Biochemist: The starting design is an 81-residue minibinder against FlgC, a bacterial flagellar basal-body rod protein.

Target: MDFLSALRISSSGLAAERVRVNLASSNLANAESTRGPDGKPYKRLDPVLQAVPFGDQLASAAGGGEAMGVQVAQVRQAETAGRRVYDPSHPDADAQGFVTLPDVNPIHEVVNLMSASRAYDANASAVETLKTMAQRALDIAR

Starting design: MNIDWKAAAEIPKAKRFALRVAKRLMSPEDFEAFRKNFIASTRKRIRHLEAYKKTASPEEKKEVEKVIKGYREALEEALNA

Backbone model:
Amino acid sequence: MDFLSALRISSSGLAAERVRVNLASSNLANAESTRGPDGKPYKRLDPVLQAVPFGDQLASAAGGGEAMGVQVAQVRQAETAGRRVYDPSHPDADAQGFVTLPDVNPIHEVVNLMSASRAYDANASAVETLKTMAQRALDIAR
Amino acid sequence: MNIDWKAAAEIPKAKRFALRVAKRLMSPEDFEAFRKNFIASTRKRIRHLEAYKKTASPEEKKEVEKVIKGYREALEEALNA
């Protein structure tokens, strides 16, 4: 794999992890938002990730498989009714005293955020190293 | 109705973690939008909990106050972010 292909793979990972960070952070921040701008509970946002074949067969020879990047194929709003909780004192409670909470698990979103944050840092370090190596190679050749 | 106040107290801590990661990794524009939403939702939750506290039993009031304190700390951090 040449350094430009490695840079593209690492850069596509940065974009994917940034989207994961944005979605997990937003889901967590809105875990208790019972009434959004449309008057309905917050609906969880999920990334649909896709492995993208990236680079040529030379890169795969070193690893024994295809070189793969990752990208967010789409962002999907979860199709869910939410969680009904009896809380008649809640300002958004219905006539029966139930509130519909978003289908967001705060612990799960924290784990997702930690995972995405760590993956972002790893990719950012790899990109910085590759950019430095490329710059030094260009300086030597000139 | 049995509210798990221990679990409820973890949510503002999780929100503060999200705020810190968002500040570090989001673009400035995205972070400002996130921060405004964070502030608005946290204020709304505090108002709801304050209303709940007025009708809570003395034992529940102590637990609710701990949770409210957590959200107020998260709000303060977001306002200063």

How does it sit?

Structural biologist: All structures and binding outcomes here come from computation, not experiment. The binder's first helix lays Phe17, Ala18, Val21 and Leu25 against a largely nonpolar stretch of the target's helices, flanked by its charged Lys15 and Arg24. Its second helix runs past target Ala29 and Asn30 to the loop carrying target His90 and Pro91. From the third, Tyr71 hydrogen-bonds to target Glu32.

Biochemist: Call the best design so far the reference. The first round is M1R/R24S. Binder Met1 rests on target Tyr86, while Arg24 hydrogen-bonds to target Ser117 and forms a salt bridge with target Asp121. How should the variant rank?

Structural biologist: Below the reference in predicted binding, with no reliable placement on the target. Serine is probably too short to replace arginine's contacts, but either edit could be responsible.

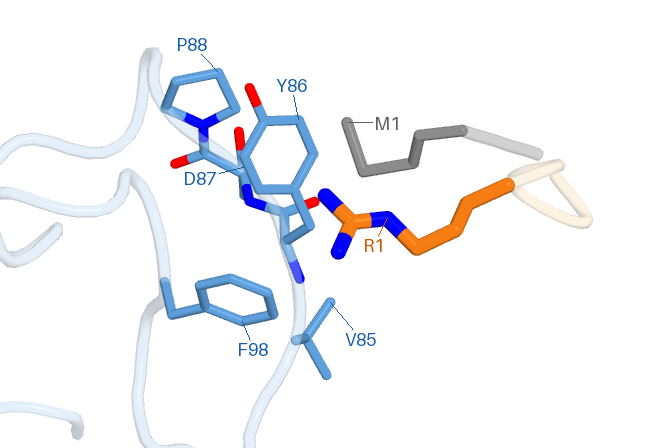
M1R overlaid on the earlier pose near target Tyr86, with the old side chain gray, the new one orange and target residues blue. In every panel, a dashed line is a polar contact in that particular model; the text follows the consensus of the predictions, so the two can differ.

Biochemist: Ser41, in the binder's second helix, only grazes target Ala29 and Ser33. Does S41T bring stronger predicted binding?

Structural biologist: Yes, and it becomes the reference. Thr41 hydrogen-bonds to the backbone of target Ala29, although binder Ala14 eases off target Leu28. The added methyl may hold the hydroxyl in a useful orientation.

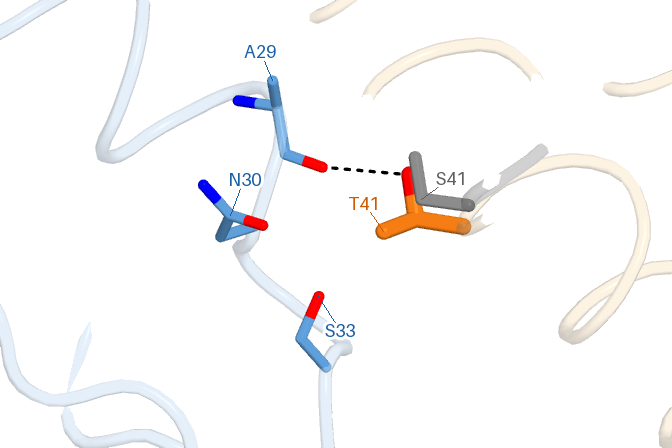
S41T beside target Ala29, Asn30 and Ser33.

Biochemist: Would R24K, at the binder arginine engaging target Ser117 and Asp121, be expected to mature affinity?

Structural biologist: No, predicted affinity erodes sharply, and no dependable pose emerges. Lysine keeps the charge, so the site probably needs the reach and hydrogen-bonding geometry of arginine's guanidinium group.

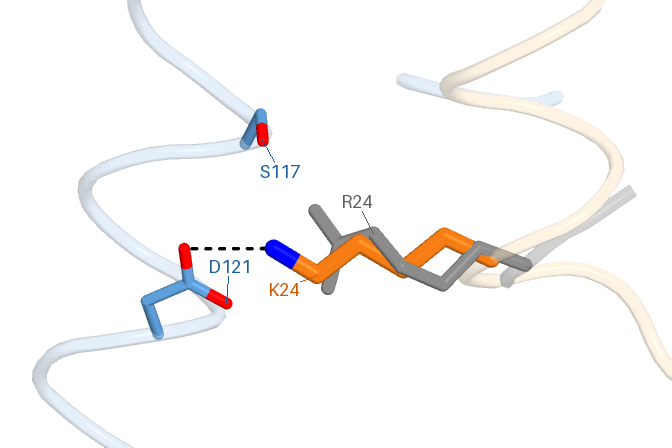
R24K with target Ser117 and Asp121.

Biochemist: Leu25, in the binder's first helix, lies against target Val21 and Tyr120. Where does L25F rank?

Structural biologist: Below the reference in modelled binding. Phenylalanine touches the same residues, but binder Arg24 loses its hydrogen bond to target Ser117. The ring may be too bulky for this spot.

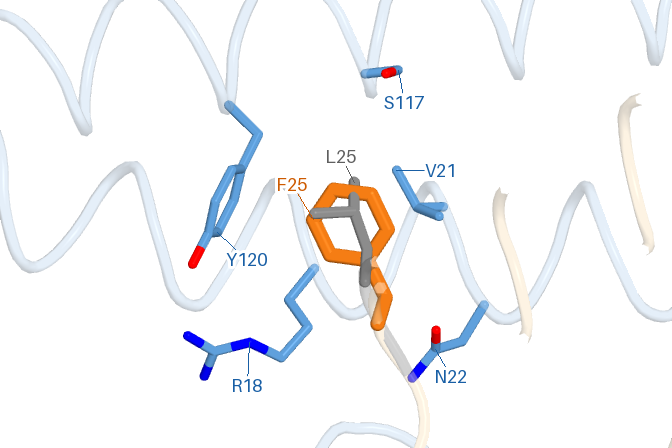
L25F among target Val21, Ser117 and Tyr120.

Biochemist: Binder Lys15 leans on target Ala29, hydrogen-bonds to its backbone and pairs with target Glu32. Is K15M predicted to strengthen binding?

Structural biologist: No, computed binding weakens greatly, and the binder's placement becomes uncertain. Methionine has a similar length but lacks the charged amine, which suggests that the polar contacts matter here.

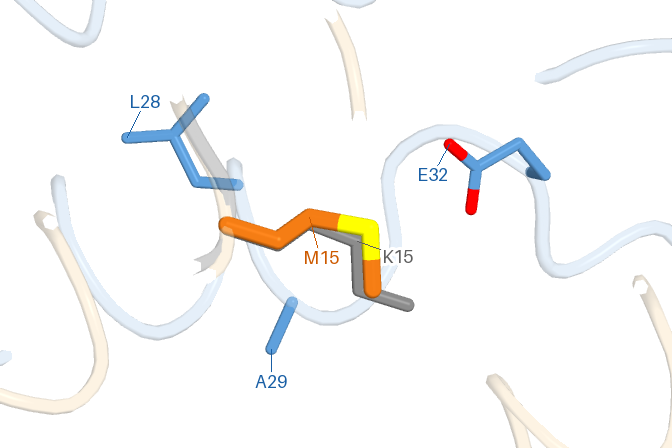
K15M overlaid on the earlier pose near target Leu28, Ala29 and Glu32.

Biochemist: Met26, in the loop after the binder's first helix, touches target Asn22. Would M26Y mature predicted affinity?

Structural biologist: No, it is predicted to fall steeply. There is no trustworthy pose to inspect, but a rigid ring may not fit where flexible methionine does.

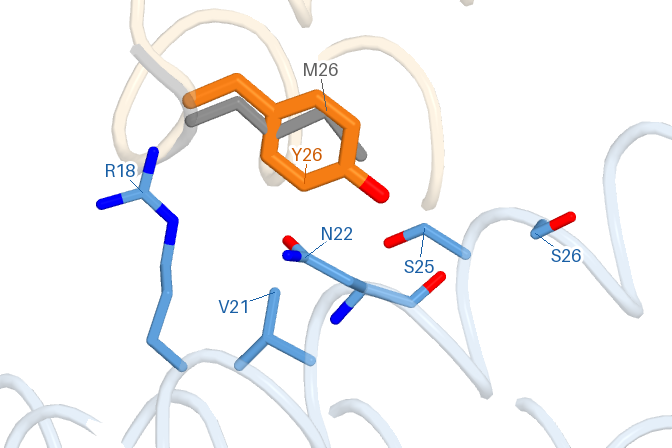
M26Y near target Val21, Asn22 and Ser25.

Biochemist: Phe17, on the binder's first helix, sits against target Val110, Leu113 and Met114. How does F17W compare with the reference?

Structural biologist: Far below it in predicted binding, without a convincing pose. This nonpolar patch seems to suit a phenyl ring, and the larger indole may overfill it.

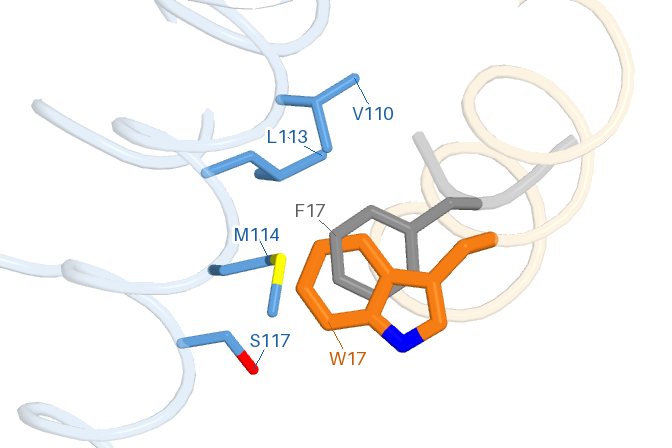
F17W against target Val110, Leu113 and Met114.

Biochemist: Binder Met1 now has no lasting target contact, and Lys44, in the second helix, forms a salt bridge with target Asp92. Does M1S/K44E give stronger computed binding?

Structural biologist: Yes, and both edits join S41T in the reference. Neither new residue holds a steady target contact. Binder Leu25 gains contact with target Ser117, and binder His48 switches its hydrogen bond from target Asp87 to His90. Those adjustments may help, but the contacts don't clearly explain a gain that costs a salt bridge, and neither edit can take sole credit.

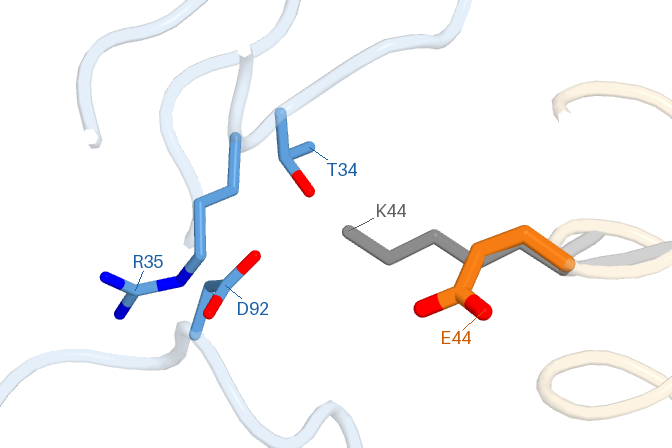
K44E near target Thr34, Arg35 and Asp92.

Biochemist: Binder Leu25 now touches target Val21, Ser117 and Tyr120. In this background, would L25F be expected to mature affinity?

Structural biologist: No, modelled affinity erodes severely. The ring keeps all those partners, so the contacts alone don't explain it. Losses in both backgrounds suggest a mismatch of shape.

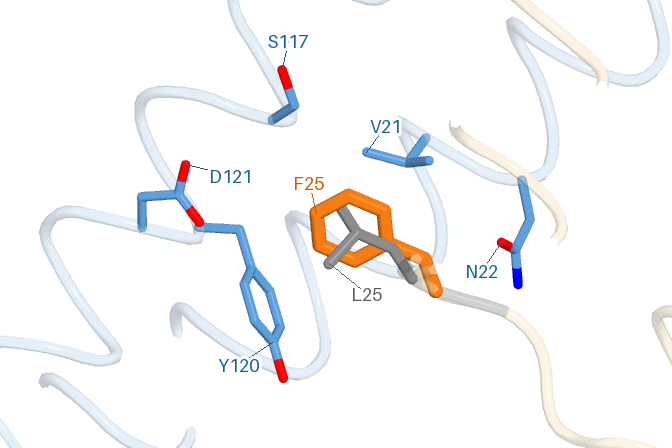
L25F with target Val21, Ser117, Tyr120 and Asp121.

Biochemist: And L25I, replacing that same leucine with those same contacts? How should it rank?

Structural biologist: Above the reference in predicted binding, so it is carried forward. Ile25 keeps leucine's partners, adds packing against target Arg18 and hydrogen-bonds to it through its own backbone. Binder Asp30 also gains a hydrogen bond to target Asn22. With size unchanged, branching nearer the backbone probably fits this surface better.

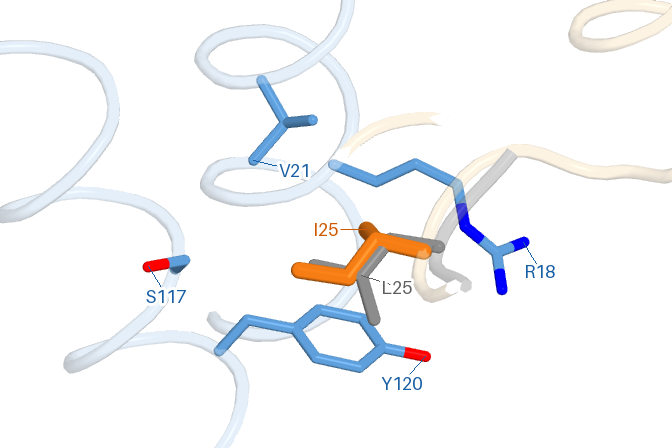
L25I among target Arg18, Val21, Ser117 and Tyr120.

Biochemist: I25V/D30L changes that isoleucine and the second-helix aspartate bonded to target Asn22. Does stronger predicted binding result?

Structural biologist: No, it is computed to be much weaker. Binder Val25 no longer reaches target Ser117, and Leu30, whose side chain cannot hydrogen-bond, only brushes target Asn22. Either loss could contribute.

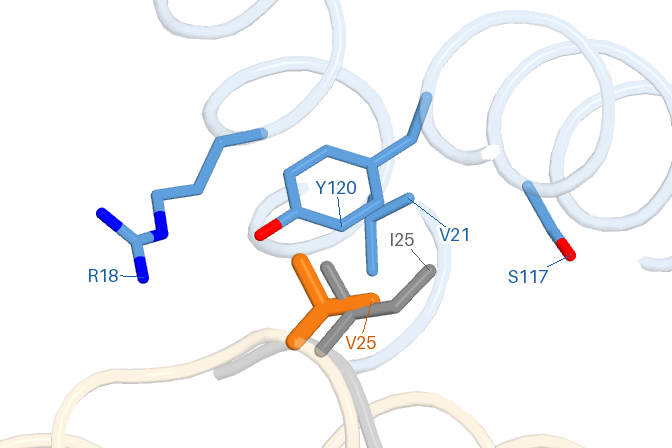
I25V with target Arg18, Val21, Ser117 and Tyr120.

Biochemist: Ala14, in the binder's first helix, makes only glancing contact with target Leu28 and Val110. Would the predictions count A14V as affinity-maturing?

Structural biologist: No, predicted affinity drops a long way. Valine packs against both, but the pose shifts. Binder Ile11 leaves target Glu32, binder Phe17 leaves target Val110, and binder Tyr52 leaves target Asp87. The extra bulk seems to act as a wedge.

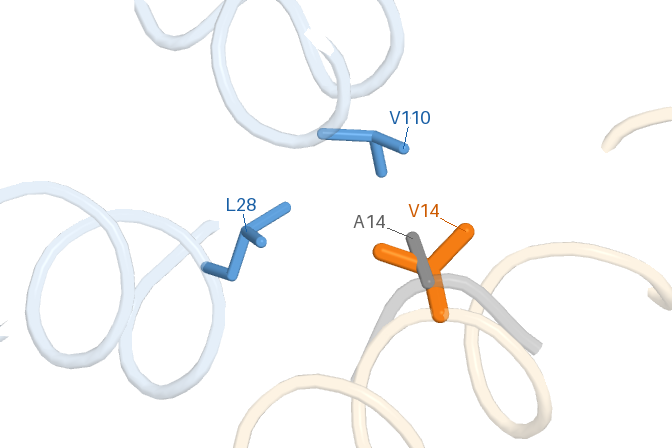
A14V beside target Leu28 and Val110.

Biochemist: Binder Arg24 pairs with target Asp121, and Arg45, on the second helix, lies against target Glu32. Where does R24N/R45Y stand?

Structural biologist: Far below the reference in computed binding, with no reliable pose. Both edits remove positive charge beside an acidic target residue. The loss fits the earlier sensitivity of Arg24, though the share due to R45Y is unknown.

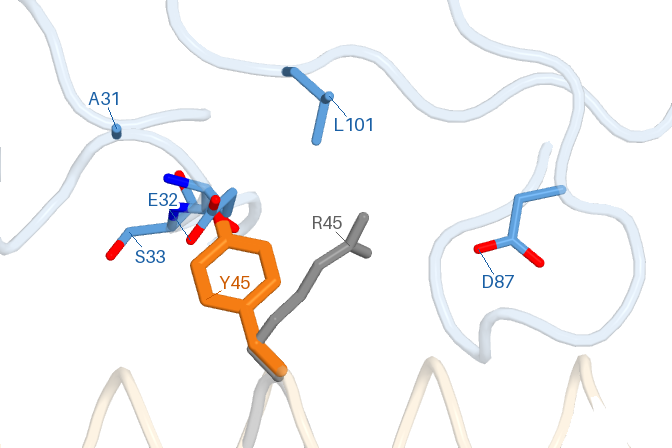
R45Y overlaid on the earlier pose near target Glu32, Ser33 and Asp87.

Biochemist: Ala51, farther along the binder's second helix, has no persistent target contact. Is A51I expected to bind more strongly?

Structural biologist: No, predicted binding roughly matches the reference, so alanine stays. Isoleucine reaches target Ser89 and the pose shifts. Nonpolar contact with a small polar loop residue may simply offer little.

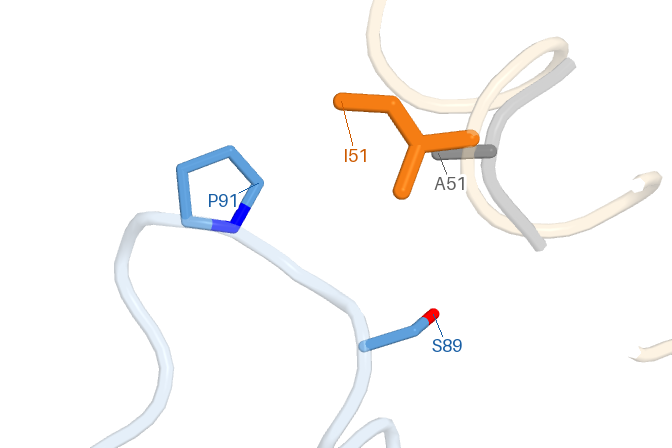
A51I near target Ser89 and Pro91.

Biochemist: Binder Ile25 contacts target Arg18, Val21, Ser117 and Tyr120. Binder His48 rests on target His90 and Pro91, hydrogen-bonding to the former. Would I25T/H48E mature modelled affinity?

Structural biologist: No, it is predicted to erode heavily. Thr25 gains a hydrogen bond to target Asn22 but stops packing against target Arg18 and Ser117. Glu48 keeps histidine's contacts while bringing negative charge near target Asp92. Binder Ala14 regains target Leu28, but binder Phe17 loses target Val110, and binder Asp30 and Thr41 lose their hydrogen bonds. Poorer packing and repulsion could both contribute.

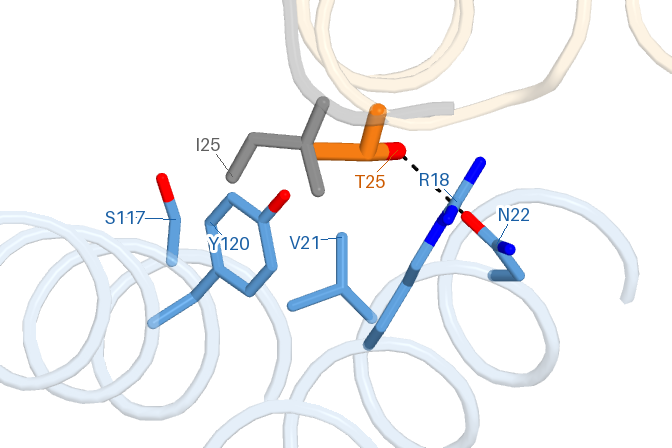
I25T among target Arg18, Val21, Asn22, Ser117 and Tyr120.

Biochemist: T41S/H48E changes that histidine along with the binder threonine bonded to the backbone of target Ala29. How does it rank?

Structural biologist: Below the reference in predicted binding. Ser41 makes the backbone bond here, so any advantage of threonine probably lies in how firmly it holds that geometry. Glu48 again keeps histidine's contacts but sits near target Asp92. Repulsion is plausible, though this pair doesn't isolate it.

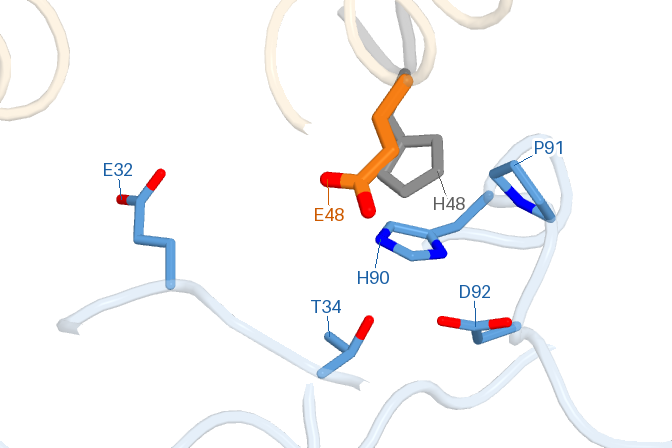
H48E beside target His90, Pro91 and Asp92.

Biochemist: On the binder's second helix, Phe38 skims target Ala29 and Arg45 rests on target Glu32. Does F38Y/R45F strengthen computed binding?

Structural biologist: No, predicted binding is far weaker, and the binder adopts a different pose. Tyr38 meets target Met114, while Phe45 meets target Asp121 and Ala124. Losing arginine beside target Glu32 may disfavor the original arrangement, but so might tyrosine's added hydroxyl.

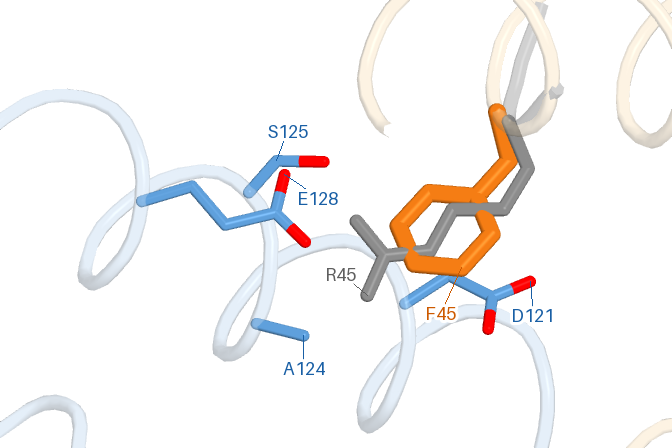
R45F near target Asp121 and Ala124, with the old binder overlaid on the new pose.

Biochemist: Which design comes out best overall?

Structural biologist: The one carrying M1S/L25I/S41T/K44E. It is predicted to bind far better than the start, with a confidently modelled interface.

Final design: SNIDWKAAAEIPKAKRFALRVAKRIMSPEDFEAFRKNFIATTRERIRHLEAYKKTASPEEKKEVEKVIKGYREALEEALNA

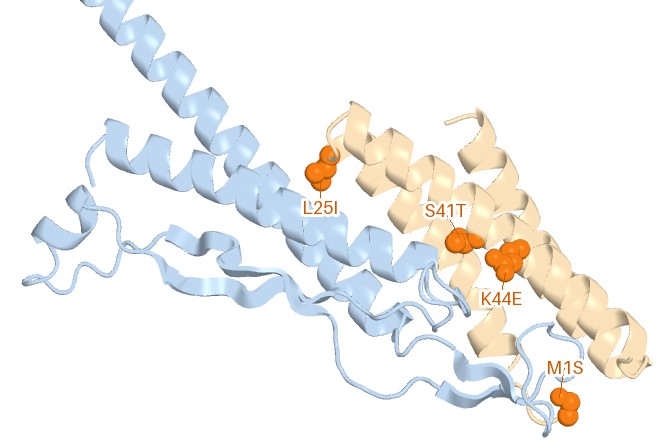
The whole final complex, with the target pale blue, the binder pale orange and side chains that differ from the start as orange spheres.

Biochemist: So what does this target want from a binder?

Structural biologist: The predictions favor closely sized nonpolar side chains on the first helix: phenylalanine at 17 against target Val110, Leu113 and Met114, isoleucine at 25 against target Val21 and Tyr120, and a small alanine at 14. Around them, they favor lysine at 15 for the backbone of target Ala29, arginine at 24 for target Asp121, and flexible methionine at 26.

On the second helix, they favor threonine at 41. Binder Asp30, Arg45 and His48 look worth keeping, though each is changed only alongside another edit. Binder Ser1 and Glu44 are supported only as a pair, and Glu44 ends up near target Asp92, so like charges are not always prohibitive.

The predictions argue against extra bulk at 14, 17, 25 or 26, losing the amine at 15, and replacing Arg24 even with lysine. A new contact is worth little if it unseats the rest of the interface.